# Fitting a minibinder to a CopY family regulator

The site on this target, a CopY family transcriptional regulator from Actinomycetes, mixes oily side chains, charged groups and loop backbone. A binder has to cover the nonpolar surface while compensating any polar groups it takes out of water. All structures and outcomes here are computed predictions, and none comes from an experiment.

Target sequence: MLAALHTAEGPVTAGWVQDRLAADLAYTTVMTVLARLLAKGAVTRRREGRSFLWKPAADEAALAAWKMHRVLDSEQDRRAVLASFITRLPEGEEQLLRELLDQASDED

Starting minibinder, 77 residues: SNSSSDKEKAKTLIVMVEILKYGFGPDDEEDQKALKSAEDLAKAIEDPDIAKELLEALEIIKKDPEEGFKRLEAIAA

The two are predicted to dock like this:
């Protein structure tokens, strides 16, 4: 399903996705899978008229960030995980992280 | 047995678990729902050898998604 969305030249309908899959899936099954991908942040949708248009949310960096969030969500002690991650950052990456965090705070 | 119908179900199963390709969160509700749906479809497979192979691949996905999907694709080929 994600591969089909990546080959599209823009946002597409669930019917378009259904027609492109190698599997012969019922429309309702396609909608269920798209909804699961949406809930996980792997795709986005927008309303256009009476239907939704779907596209992949993830570029390579966004997919990597999504995987990192899954690791954090699976751990009981998020603070300990983050502390360990920060402690092991290379010196150049520590400064980059600090700059990014400062930018996010300053946008308020 | 109707192995063509079983292979179409295997292709459906692969789409159902696509979100697991990049990892399985055991406490993640959507991951659990996807896995459960796939397991139910695998149990409906008429050929017991195909059903067993699918269920084994789904167990592998929990620890090694790359190997699990490799096995699923081989079954559906």
């Amino acid at each position: 399903m994600l591969a089909a969305l990546h080959t599209a030249e823009g946002p597409v309908t669930a019917g378009w996705v259904q027609d492109r899959l190698a599997a012969d899936l019922a429309y309702t099954t396609v909608m269920t899978v798209l909804a699961r991908l949406l809930a996980k942040g792997a795709v986005t949708r927008r309303r256009e008229g009476r239907s939704f248009l779907w596209k992949p949310a993830a570029d390579e960096a966004a997919l990597a960030a999504w995987k990192m969030h899954r690791v954090l969500d699976s751990e009981q002690d998020r603070r300990a995980v983050l502390a360990s991650f920060i402690t092991r950052l290379p010196e150049g990456e520590e400064q980059l992280l600090r700059e990014l965090l400062d930018q996010a705070s300053d946008e308020d | 047995s109707n192995s063509s119908s079983d292979k179409e179900k295997a292709k459906t199963l692969i789409v159902m678990v696509e979100i697991l390709k990049y990892g399985f969160g055991p406490d993640d509700e959507e991951d659990q729902k996807a896995l459960k749906s796939a397991e139910d479809l695998a149990k409906a497979i008429e050929d017991p050898d195909i059903a067993k192979e699918l269920l084994e691949a789904l167990e592998i996905i929990k620890k090694d998604p790359e190997e699990g999907f490799k096995r699923l694709e081989a079954i559906a080929a």

Each trial edits the baseline, meaning the best design so far. The starting design has no reliably predicted position on the target.

## Trial 1

Q: Is the D31Q variant worth synthesizing for tighter binding?

A: No, it is predicted to bind worse. The edit removes a negative charge from the binder's second helix. Neither version docks convincingly, so contacts cannot explain the loss.

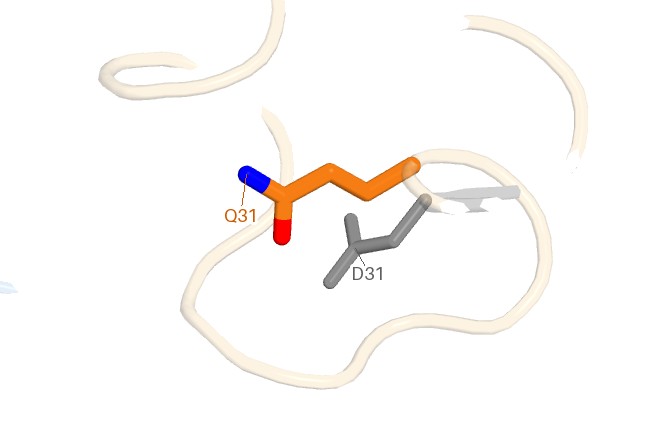
D31Q, with the old binder overlaid on the new pose, the old side chain gray and the new orange; target residues, blue in close-ups, are too distant to appear. Each close-up shows one of several predicted models, with close polar atoms joined by dashes; the text follows the consensus of the predictions, so the two can differ.

## Trial 2

Q: Is A34H predicted to improve on the baseline?

A: No, it is a step backward. An imidazole ring adds bulk to the binder's second helix, but the placement stays uncertain and the cause unclear.

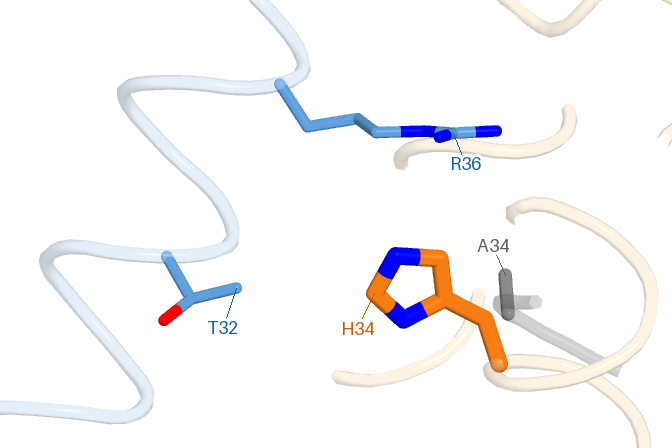
A34H with target T32 and R36.

## Trial 3

Q: Are I19L, D28F and E30Q together harmful or helpful to the complex?

A: Harmful, as modelled. The binder loses two acids and keeps a large aliphatic side chain at position 19. There is still no dependable interface to interpret.

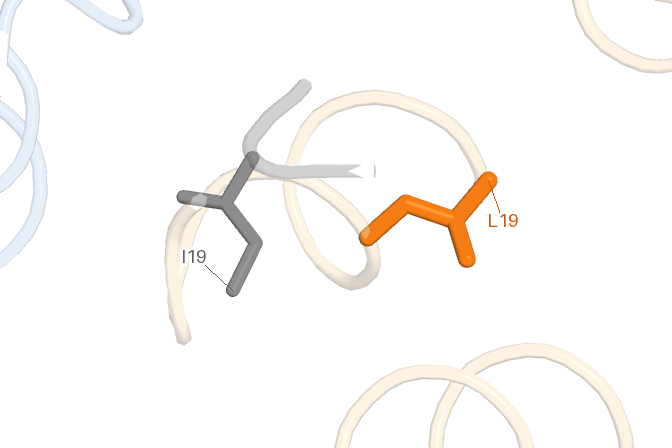
I19L, with the old binder overlaid on the new pose and no target residue nearby.

## Trial 4

Q: Would I19A leave binding unaffected?

A: No, predicted binding rises sharply. The binder now takes a definite position, with A19 in its first helix against target R36 and L37. A methyl group probably permits a close approach that isoleucine obstructs. I19A is carried into the baseline.

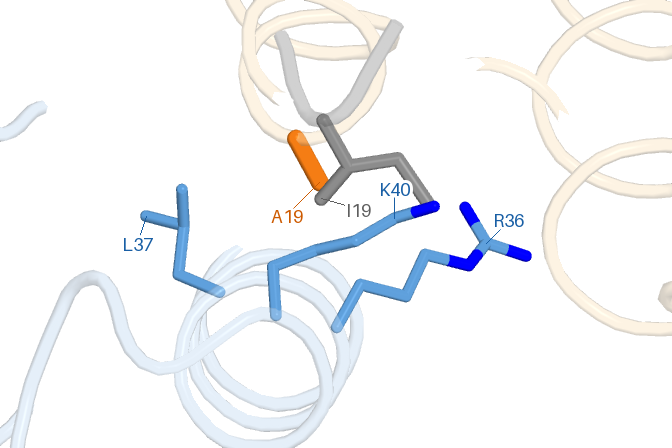
I19A with target R36, L37 and K40.

## Trial 5

Q: What is the net effect of Y22H, G25A and E30D?

A: A large loss in predicted binding. In the baseline, binder Y22 nestles among target L2, L37, K40, A42 and L63, binder E30 forms a salt bridge with target R36, and binder G25 has no steady partner. The variant cannot be placed reliably. Smaller, more polar histidine may cover that largely oily patch poorly, though any of the edits could contribute.

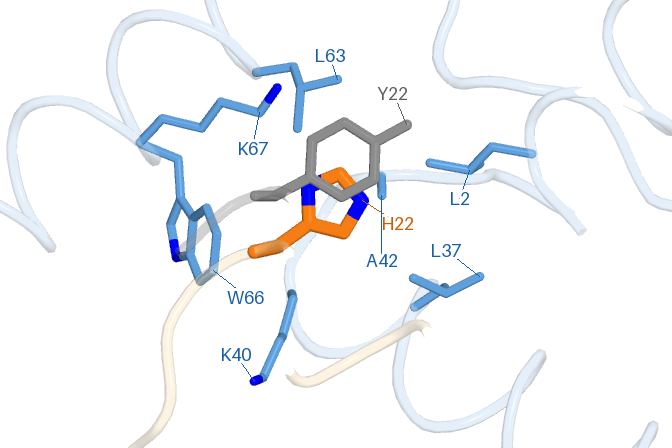
Y22H with target residues including L2, L37, K40, A42 and L63.

## Trial 6

Q: Do E8K, M16F and A19V make this a weaker binder?

A: Yes, much weaker in the prediction. Binder K8 grazes target A22 and D24, F16 gains packing against target L25 and T29, and V19 adds target K40 to its neighbours. Binder E18 shifts its packing from target L37 to L2. The added bulk may displace the helix, so new contacts need not mean a better fit.

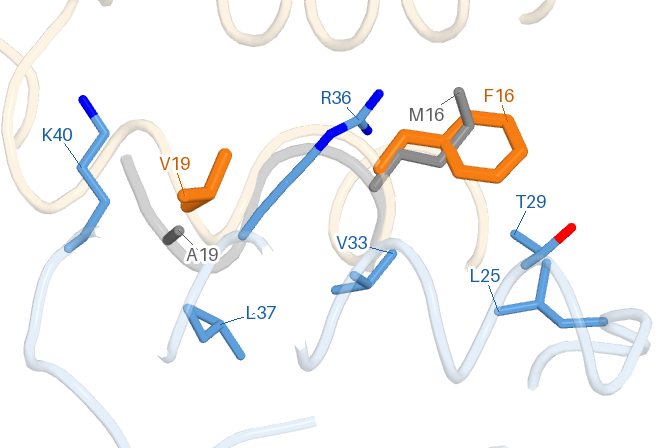
A19V and M16F with target L25, T29, V33, R36, L37 and K40.

## Trial 7

Q: Is a variant with K11N, E18M and F24W worth making for tighter binding?

A: No, it is expected to bind far worse, and its docking becomes uncertain. Binder K11 and F24 contribute little contact in the baseline, but E18 hydrogen-bonds to the backbone of target M1 and L2 and rests against M1 and L37. Methionine cannot reproduce those bonds, a plausible cause that this trial does not isolate.

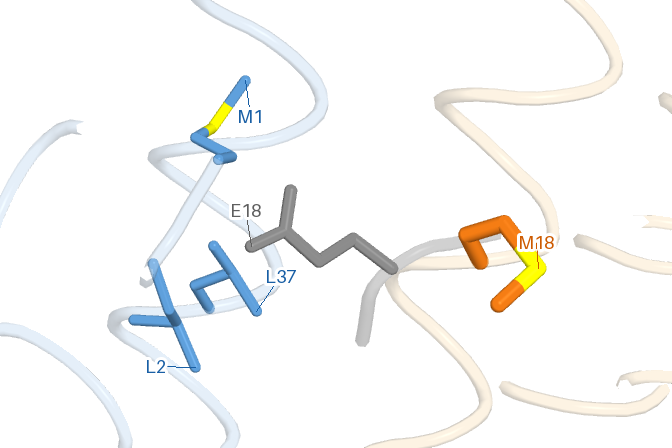
E18M with target M1, L2 and L37.

## Trial 8

Q: Is A34D predicted to be an improvement?

A: No, it is roughly equal, and the baseline stays. Binder position 34 still lies against target R36 and now forms a salt bridge with it, as does binder D31. However, binder E30 trades its bridge to that arginine for packing, and A19 loses target L37. The gains and losses appear to cancel.

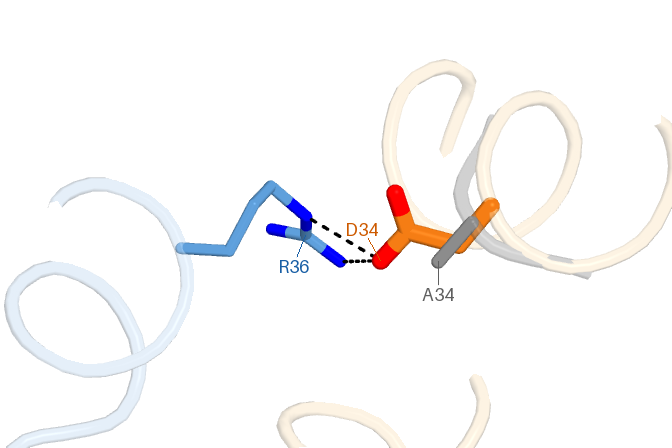
A34D with target R36.

## Trial 9

Q: Do Y22W, G25S and D31A help or harm the complex?

A: They are predicted to harm it greatly, leaving no trustworthy pose. Tryptophan may be too large for the site that binder Y22 fills, while D31A removes a salt bridge to target K40. Losing the binder's flexible loop glycine could also matter.

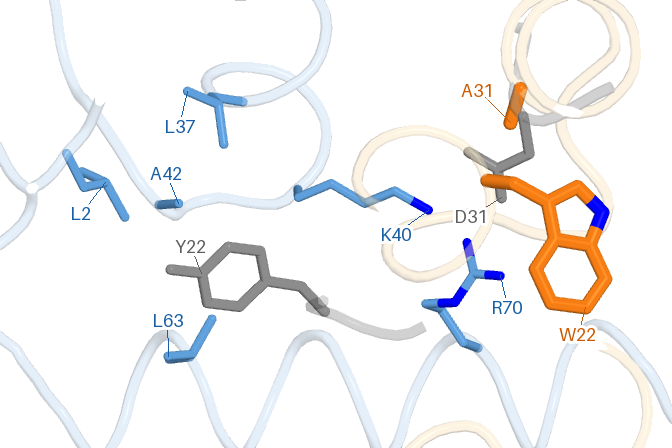
Y22W and D31A overlaid on the earlier pose, with target L2, L37, K40, A42, L63 and R70.

## Trial 10

Q: Is it true that F24M leaves binding unaffected?

A: No, computed binding drops. Binder F24 sits in a loop without lasting target contact, and methionine only brushes target K40. These contacts do not explain the decline.

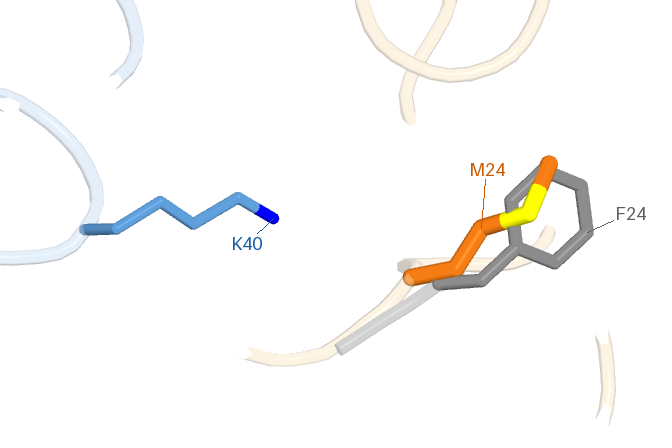
F24M with target K40, the old binder overlaid on the new pose.

## Trial 11

Q: What is the net effect of T12Q, G25D and A34D?

A: A gain in predicted binding, and all three edits join the baseline. Binder Q12 keeps threonine's packing against target L25 and adds a hydrogen bond to the backbone of target D24. Binder E8 also bonds to that backbone, and K11 settles against target A23.

Binder D25 finds no steady partner. D34 again bridges to target R36, while binder E30 loses its bridge and A19 loses target L37. Since A34D alone is neutral, glutamine's longer reach is an attractive explanation, though unproven.

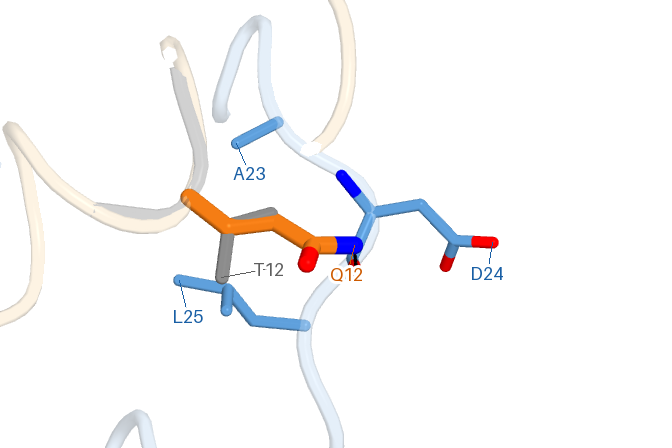
T12Q with target A23, D24 and L25, the old binder overlaid on the new pose.

## Trial 12

Q: Does M16I weaken the binder?

A: No, predicted binding is equivalent, and the edit is not kept. Both side chains only skim target T29 and V33, suggesting that neither contributes much.

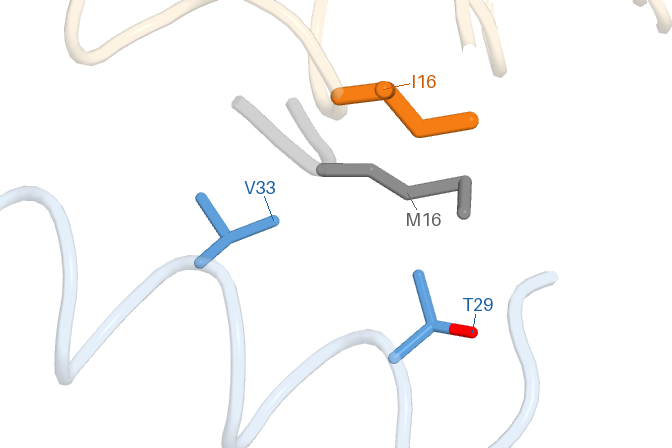
M16I with target T29 and V33.

## Trial 13

Q: Is M16F alone worth synthesizing for tighter binding?

A: No, it is predicted to bind worse. Light contact with target T29 and V33 gives way to packing against L25 and T29, and binder Y22 gains target L63. These gains do not account for the loss, although the rigid ring may fit awkwardly.

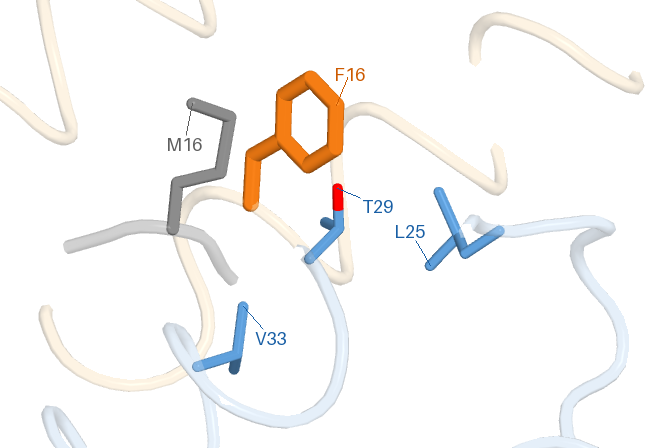
M16F with target L25, T29 and V33.

## Trial 14

Q: Are A44S, E53K and F69Y predicted to improve on the baseline?

A: No, the result is about equal, and the baseline stands. Binder K11 gains target A22 and A19 regains target L37. The edited positions, in the binder's second, third and fourth helices, have no steady target contact before or after, which may explain the tolerance.

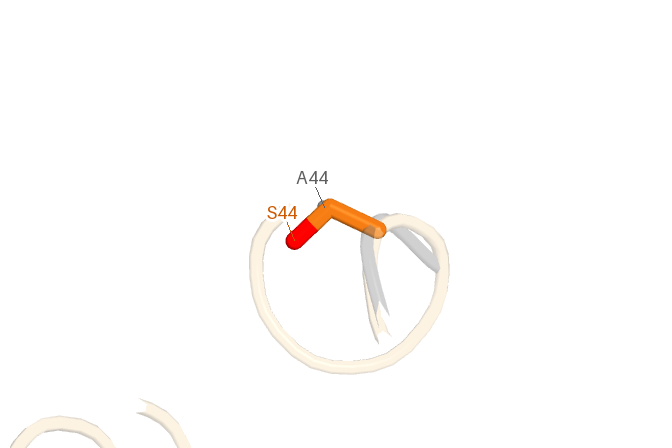
A44S, with the old binder overlaid on the new pose and no target residue in range.

## Trial 15

Q: Are A10L, A44S and L54A harmful or helpful?

A: Neither; they are predicted to be roughly neutral and are not kept. Binder Y22 picks up target L63, but the edited helical positions remain outside the interface.

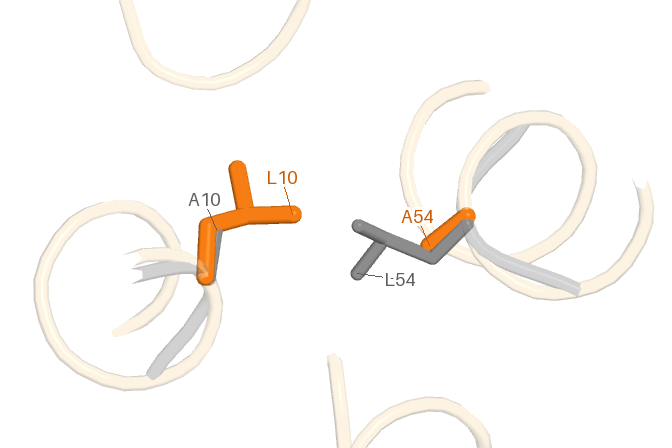
A10L and L54A, with the old binder overlaid on the new pose and no target residue nearby.

## Trial 16

Q: Would E8N, V15M and G23Y leave binding unchanged?

A: No, modelled binding falls steeply. The shorter binder N8 loses the hydrogen bond to target D24. Binder M15 spreads beyond target L25 and V33 to M1, L21 and T29. Binder Y23 leans on target R36 and K40 but lacks glycine's backbone bond to K40, and binder Y22 loses target L37 and K40. Together, the edits seem to trade well-placed contacts for bulk.

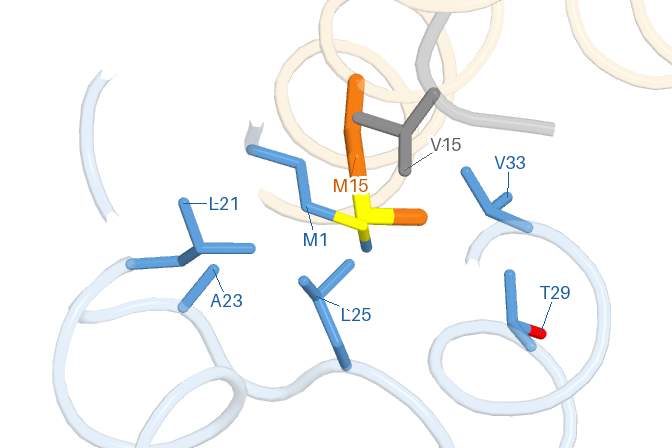
V15M with target M1, L21, A23, L25, T29 and V33.

## Trial 17

Q: What is the net effect of K11F, Y22L and E30Q?

A: A large predicted loss. Binder F11 gives up lysine's contact with target A23, and L22 reaches target L63 but loses L2 and L37. Binder Q30 stays against target R36. Elsewhere, binder A19 gains a backbone bond to target K40, while E8 loses its bond to target D24 and E18 loses target L37. Leucine may be too short to replace tyrosine, though the edits cannot be separated.

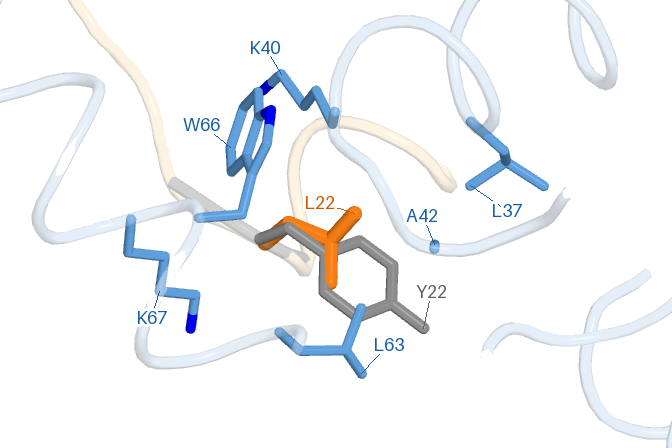
Y22L with target residues including L37, K40, A42 and L63, the old binder overlaid on the new pose.

## The best design

The design from trial 11, carrying T12Q, I19A, G25D and A34D, is the best overall. It has a confidently modelled interface and is predicted to bind far better than the start.

Final sequence: SNSSSDKEKAKQLIVMVEALKYGFDPDDEEDQKDLKSAEDLAKAIEDPDIAKELLEALEIIKKDPEEGFKRLEAIAA

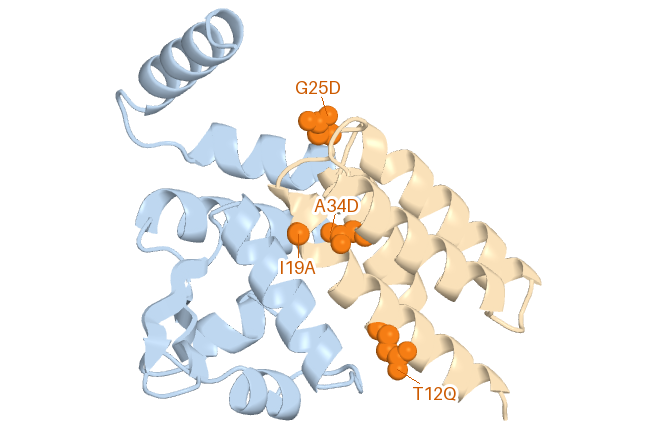
The final complex, with the target pale blue, the binder pale orange and side chains that differ from the start as orange spheres.

## What this target wants

The predictions most clearly favor a small side chain at binder position 19, beside target R36. Along the same helix, they favor keeping compact V15 against target L25 and V33, and aromatic Y22 across target L2, L37, K40 and A42.

Polar contacts surround this core. Binder E8 and Q12 reach the backbone of target D24, and binder E18 reaches that of target M1 and L2. The binder's acidic D31 and D34 pair with target R36, while D31 and the G23 backbone hold target K40.

The predictions argue against bulk at binder position 19, phenylalanine at 16 and methionine at 24. They also discourage enlarging V15 or G23 and replacing E8, E18, Y22 or D31, although that evidence comes mostly from combined edits.